How does a nanobody grip a surface where hydrophobic side chains sit among charges of both signs, beside a loop whose backbone needs hydrogen-bond partners? That was the problem posed by this site on a PIN domain-containing protein. All structures and outcomes described here were computed, and none was measured in an experiment.

Target sequence: MTLLLDTHAFLWWLDDPQLLSKAARKAIGDGKNTVYVSAAVVWEIAIKRALGKLDAPHDLEAAMTANRFLLLPITVPHVLAVETLPDHHRDPFDRLLIAQARHEGFKFVSRDSHVARYGVPHIVA

Starting nanobody: QLQLVESGGGLVQAGGSLRLSCTASGSYRGIGWFRQGPGKEREFVAVIFAWSGRTYYVDSVKGRFTISRDNAKNTLYLQMNSLKSEDTAVYYCAASTKLEGDDYEYWGKGTRVTVSS

Residues are numbered sequentially along each chain, not by an antibody scheme. Each design made one change to the binder and was compared with the running best, initially the starting nanobody.

The first design had alanine in place of Glu100, which lay against target His8 and formed a salt bridge with target Lys48. The modelled interface deteriorated sharply. The binder could no longer be placed with confidence, suggesting that the glutamate had helped anchor it.

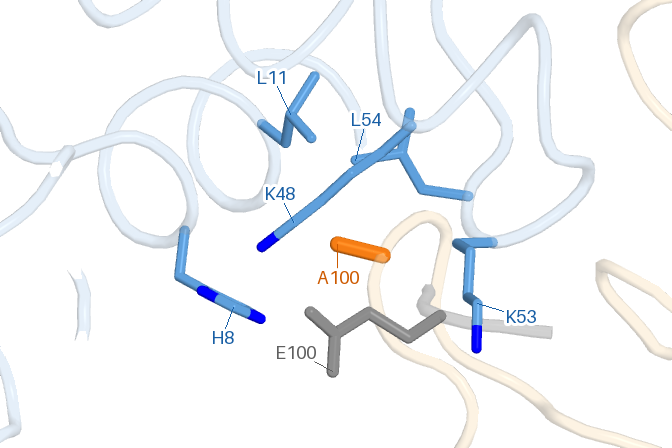
Alanine (orange) in place of binder Glu100 (gray), with target His8, Leu11, Lys48, Lys53 and Leu54 in blue. These views use one predicted model apiece and draw its polar contacts as dashes; only those that persist from model to model count as bonds in the text.

Next came asparagine in place of Val47, a framework residue with no consistent target contact. This design ranked higher and became the running best. Asn47 made no consistent contact either, although binder Phe49 gained packing against target Leu54 and binder Asp102 left target Lys53. The effect may have been indirect, as the contacts did not clearly explain it.

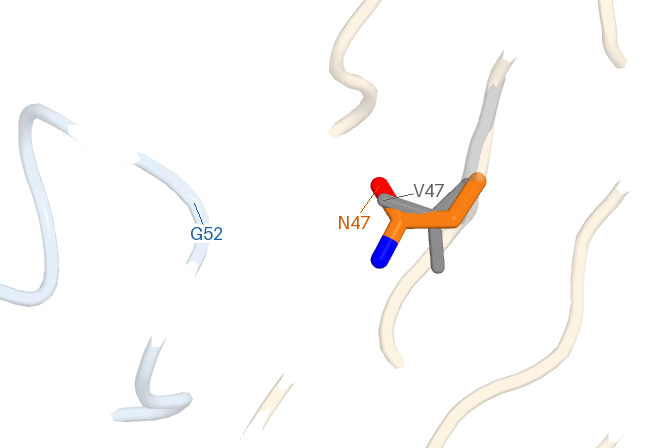
Asparagine in place of binder Val47, with target Gly52.

Tyrosine in place of Phe49 added a hydroxyl to a ring resting on target Gly52, Leu54 and Asp55. The change was predicted to be deleterious. Tyrosine hydrogen-bonded to the backbone of target Gly52 but lost Leu54, so the new bond perhaps failed to repay the lost packing and the cost of desolvating a hydroxyl.

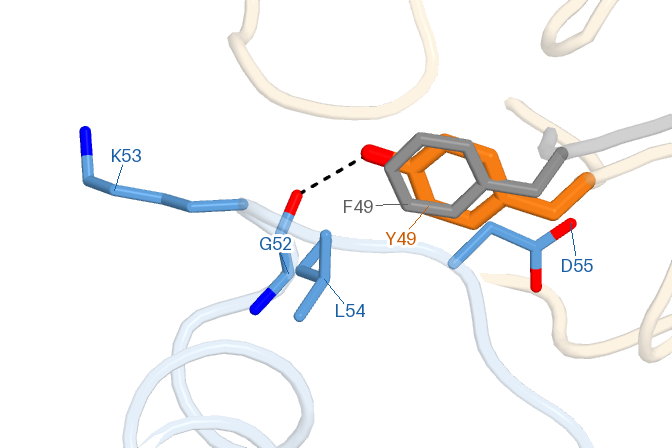
Tyrosine in place of binder Phe49, with target Gly52, Lys53, Leu54 and Asp55.

Another design put isoleucine in place of Gly101, whose backbone hydrogen-bonded to that of target Lys53. The modelled interface improved, and Ile101 was carried forward with Asn47. The backbone bond persisted, while binder Leu99 gained packing on target His8, and binder Glu100 lost a hydrogen bond to His8 but settled against target Lys48, near target Glu44. Isoleucine added no contact itself, so it may have helped by restricting a flexible loop.

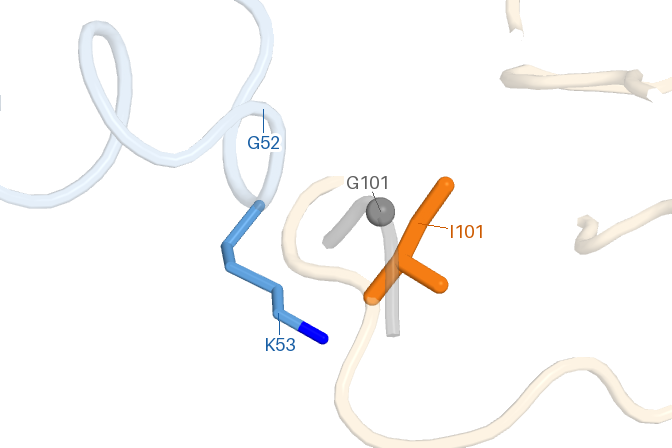
Isoleucine in place of binder Gly101, with target Gly52 and Lys53.

Glycine in place of Arg29 removed a side chain that formed a salt bridge with target Asp15. This was predicted to be neutral and was not kept. Glycine only grazed target Asp55. The salt bridge apparently contributed little, as is common when water competes for the charges.

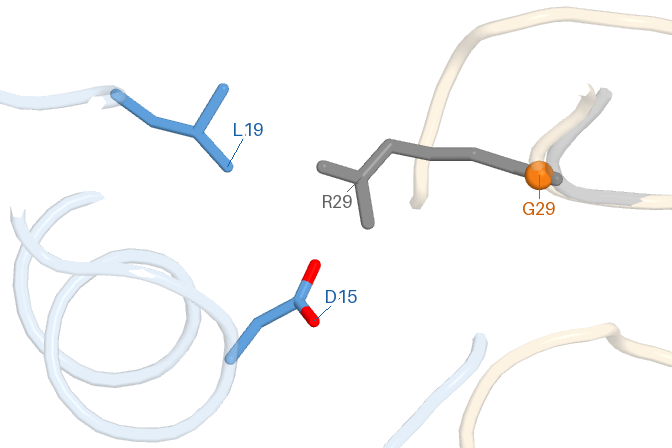
Glycine in place of binder Arg29, with target Asp15 and Leu19.

Threonine was then tried in place of Phe49, which by now lay along target Gly52, Lys53, Leu54 and Asp55. The design ranked about level, so phenylalanine stayed. Threonine touched only Gly52 and Asp55. Binder Ser52 lost its hydrogen bonds to target Asp55 while binder Ala50 gained one, so losses and gains may have cancelled.

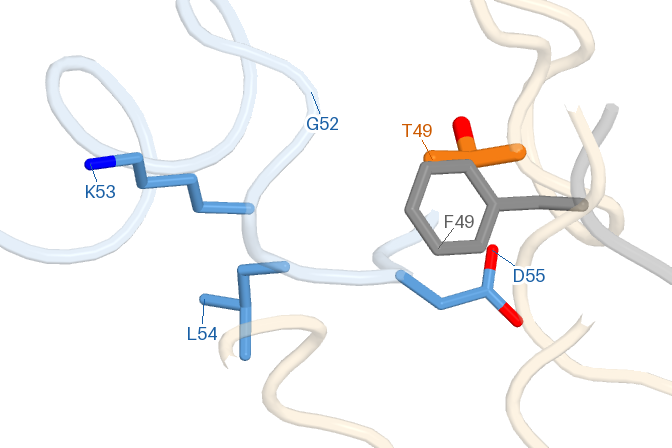
Threonine in place of binder Phe49, with target Gly52, Lys53, Leu54 and Asp55.

With leucine in place of Phe49, on those same four target residues, the modelled interface neither improved nor deteriorated, and the running best stood. Leucine packed against target Arg49, Gly52, Leu54 and Asp55, suggesting that covering this loop did not require an aromatic ring.

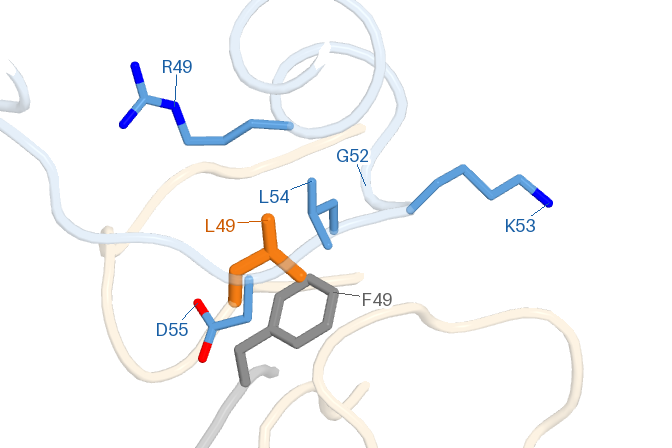
Leucine in place of binder Phe49, with target Arg49, Gly52, Lys53, Leu54 and Asp55.

Tryptophan in place of Tyr56 enlarged a side chain that leaned on target Gly52. The design ranked lower. The indole kept that contact and also reached target Ala50, so the contacts did not explain the result. Its bulk may have been awkward at the end of the target helix.

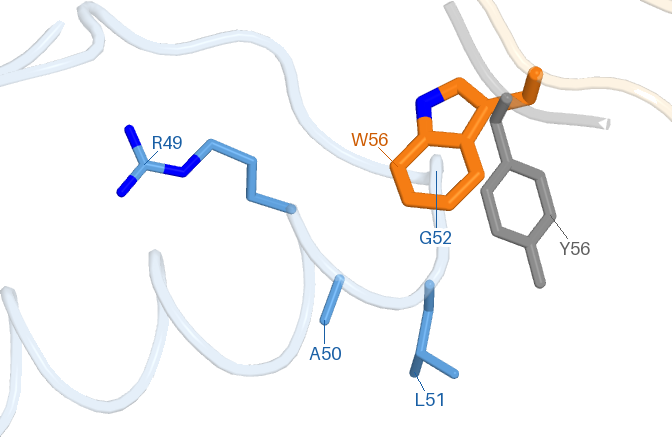
Tryptophan in place of binder Tyr56, with target Arg49, Ala50, Leu51 and Gly52.

Serine went in place of Leu99, which nestled against target His8, Leu11 and Trp12 and shared a backbone hydrogen bond with target Asp55. The change was predicted to diminish binding. Serine preserved the backbone bond but lost all three packing contacts, probably being too small and polar for this largely hydrophobic patch.

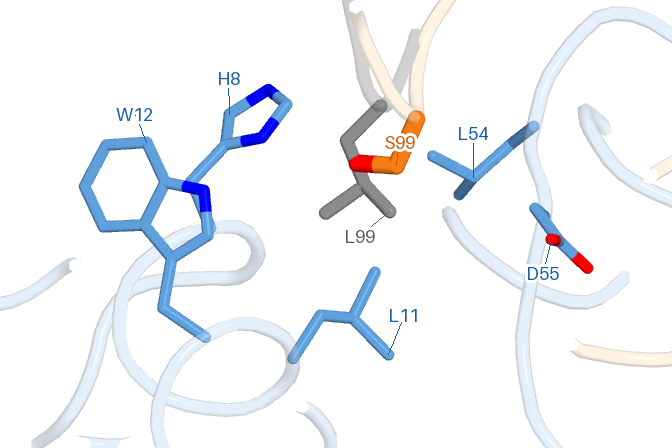
Serine in place of binder Leu99, with target His8, Leu11, Trp12, Leu54 and Asp55.

Serine in place of Arg29 put a small polar group where the partner of target Asp15 had been. The ranking hardly moved, and arginine stayed. Serine found no lasting target contact, again implying that the salt bridge was dispensable.

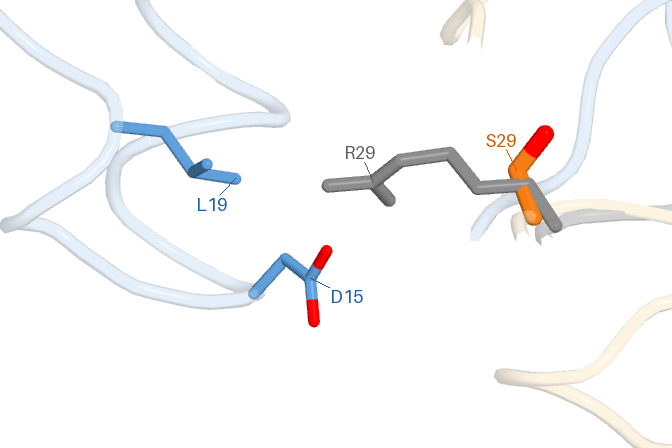
Serine in place of binder Arg29, with target Asp15 and Leu19.

Methionine in place of Phe49 exchanged the ring covering target Gly52 through Asp55 for a flexible chain. It was predicted to be neutral and was not adopted. Like threonine, methionine touched just Gly52 and Asp55. Tyrosine's penalty therefore probably owed more to its hydroxyl or rigid length than to losing target Leu54.

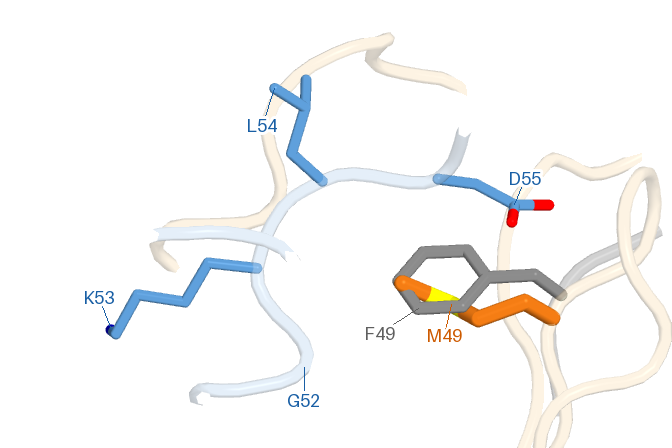
Methionine in place of binder Phe49, with target Gly52, Lys53, Leu54 and Asp55.

The next design had proline in place of Glu100, which touched target His8, Lys48 and Leu54 and held its salt bridge to Lys48 despite the nearby negative charge of target Glu44. It ranked far lower. Proline retained His8 and Leu54 but lost Lys48, and binder Leu99 slipped off His8. Backbone strain was possible, but the missing carboxylate was the simplest explanation covering both proline and alanine.

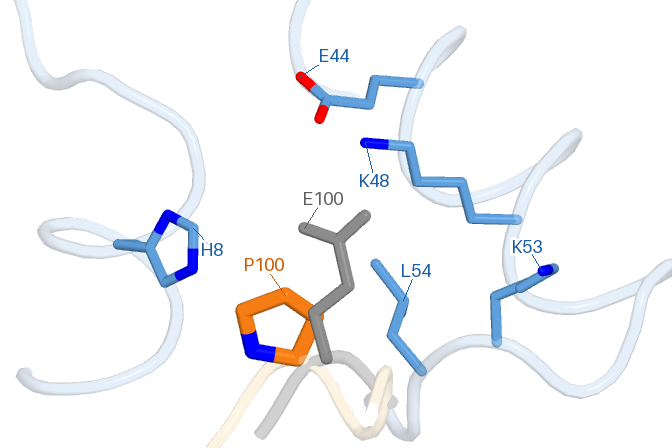
Proline in place of binder Glu100, with target His8, Glu44, Lys48, Lys53 and Leu54.

Asparagine in place of Arg29, the residue paired with target Asp15, left predicted binding essentially unchanged and was not retained. The amide made no persistent contact. With three different replacements tolerated, this position seemed to carry little of the interface.

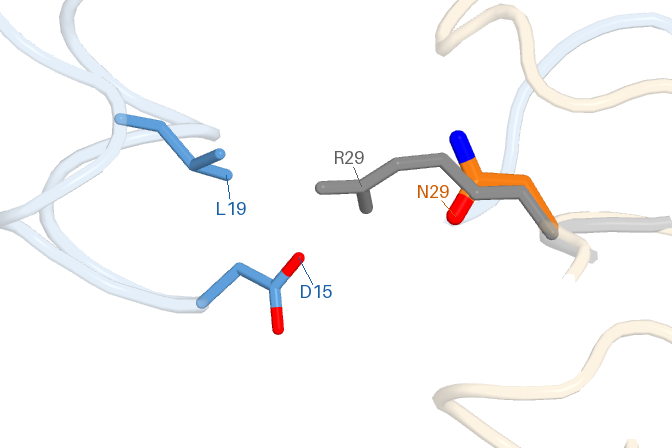
Asparagine in place of binder Arg29, with target Asp15 and Leu19.

Tyrosine was placed where the binder had Arg54, which packed against target Arg49 despite their shared positive charge. The design ranked about the same, leaving the running best as it was. Tyrosine kept that packing and added contact and a hydrogen bond with target His58, while binder Leu99 lost target His8. Either the repulsion had been mild or these effects offset one another.

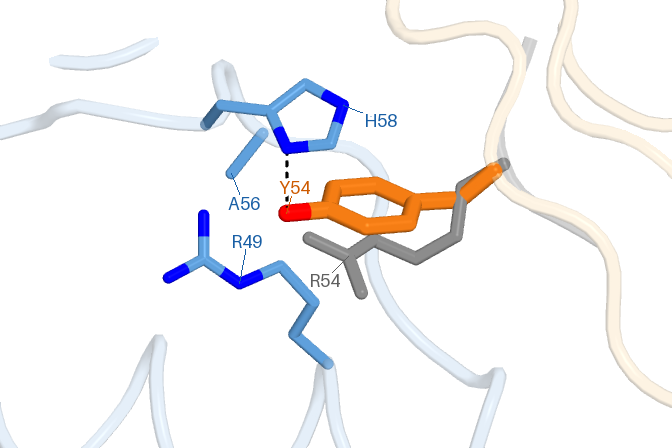
Tyrosine in place of binder Arg54, with target Arg49, Ala56 and His58.

Arginine in place of Ser52 lengthened a residue that made two hydrogen bonds to target Asp55, one through the backbone. The change was predicted to be beneficial and joined the running best. Arginine kept the backbone bond and stretched along target Asp55, Ala56 and Pro57. Binder Arg54 gained a hydrogen bond to the backbone of target Arg49, although binder Trp51 lost its bond to target Asp55. No salt bridge appeared, so broader packing on the loop was the likelier reason.

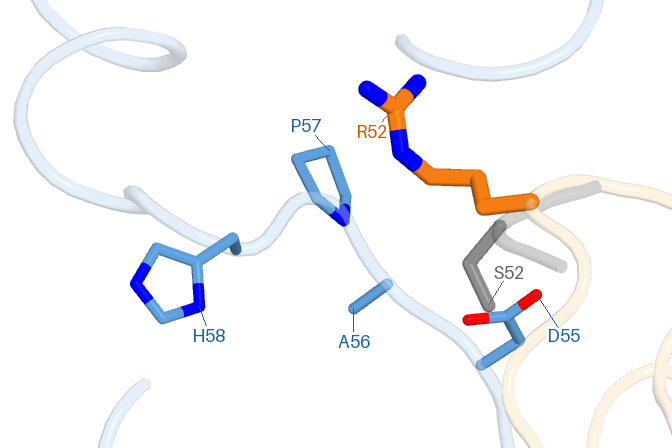
Arginine in place of binder Ser52, with target Asp55, Ala56, Pro57 and His58.

The best design overall thus combined Asn47, Arg52 and Ile101. It ranked far higher than the start and had a confidently predicted interface, in which Asn47 now hydrogen-bonded to the backbone of target Gly52.

Final sequence: QLQLVESGGGLVQAGGSLRLSCTASGSYRGIGWFRQGPGKEREFVANIFAWRGRTYYVDSVKGRFTISRDNAKNTLYLQMNSLKSEDTAVYYCAASTKLEIDDYEYWGKGTRVTVSS

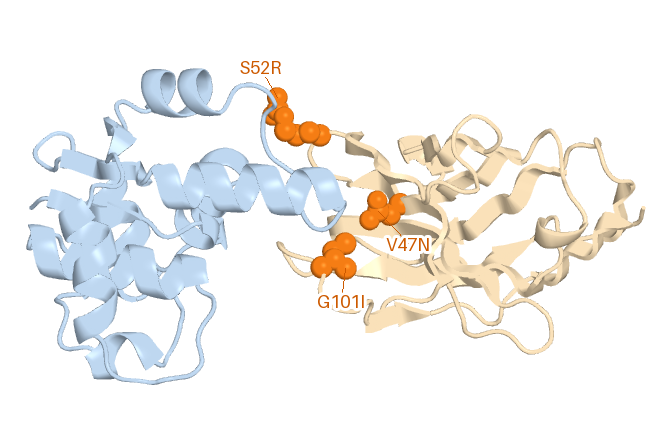
The whole final complex, with the target pale blue, the binder pale orange and the changed side chains Asn47, Arg52 and Ile101 as orange spheres.

For this target, the predictions favored, above all, glutamate at binder position 100 to pair with target Lys48, along with a hydrophobic leucine at 99 against target His8, Leu11 and Trp12. They also preferred isoleucine over glycine at 101, asparagine over valine at 47, and a long arginine at 52 lying along the target loop. Binder Trp51 spanned helix and loop residues of the target, but its importance was never tested. Position 29 was permissive, 54 accepted arginine or tyrosine, and 49 accepted phenylalanine, leucine, methionine or threonine. The changes to avoid, by these predictions, were tyrosine at 49, tryptophan at 56, serine at 99 and especially alanine or proline at 100.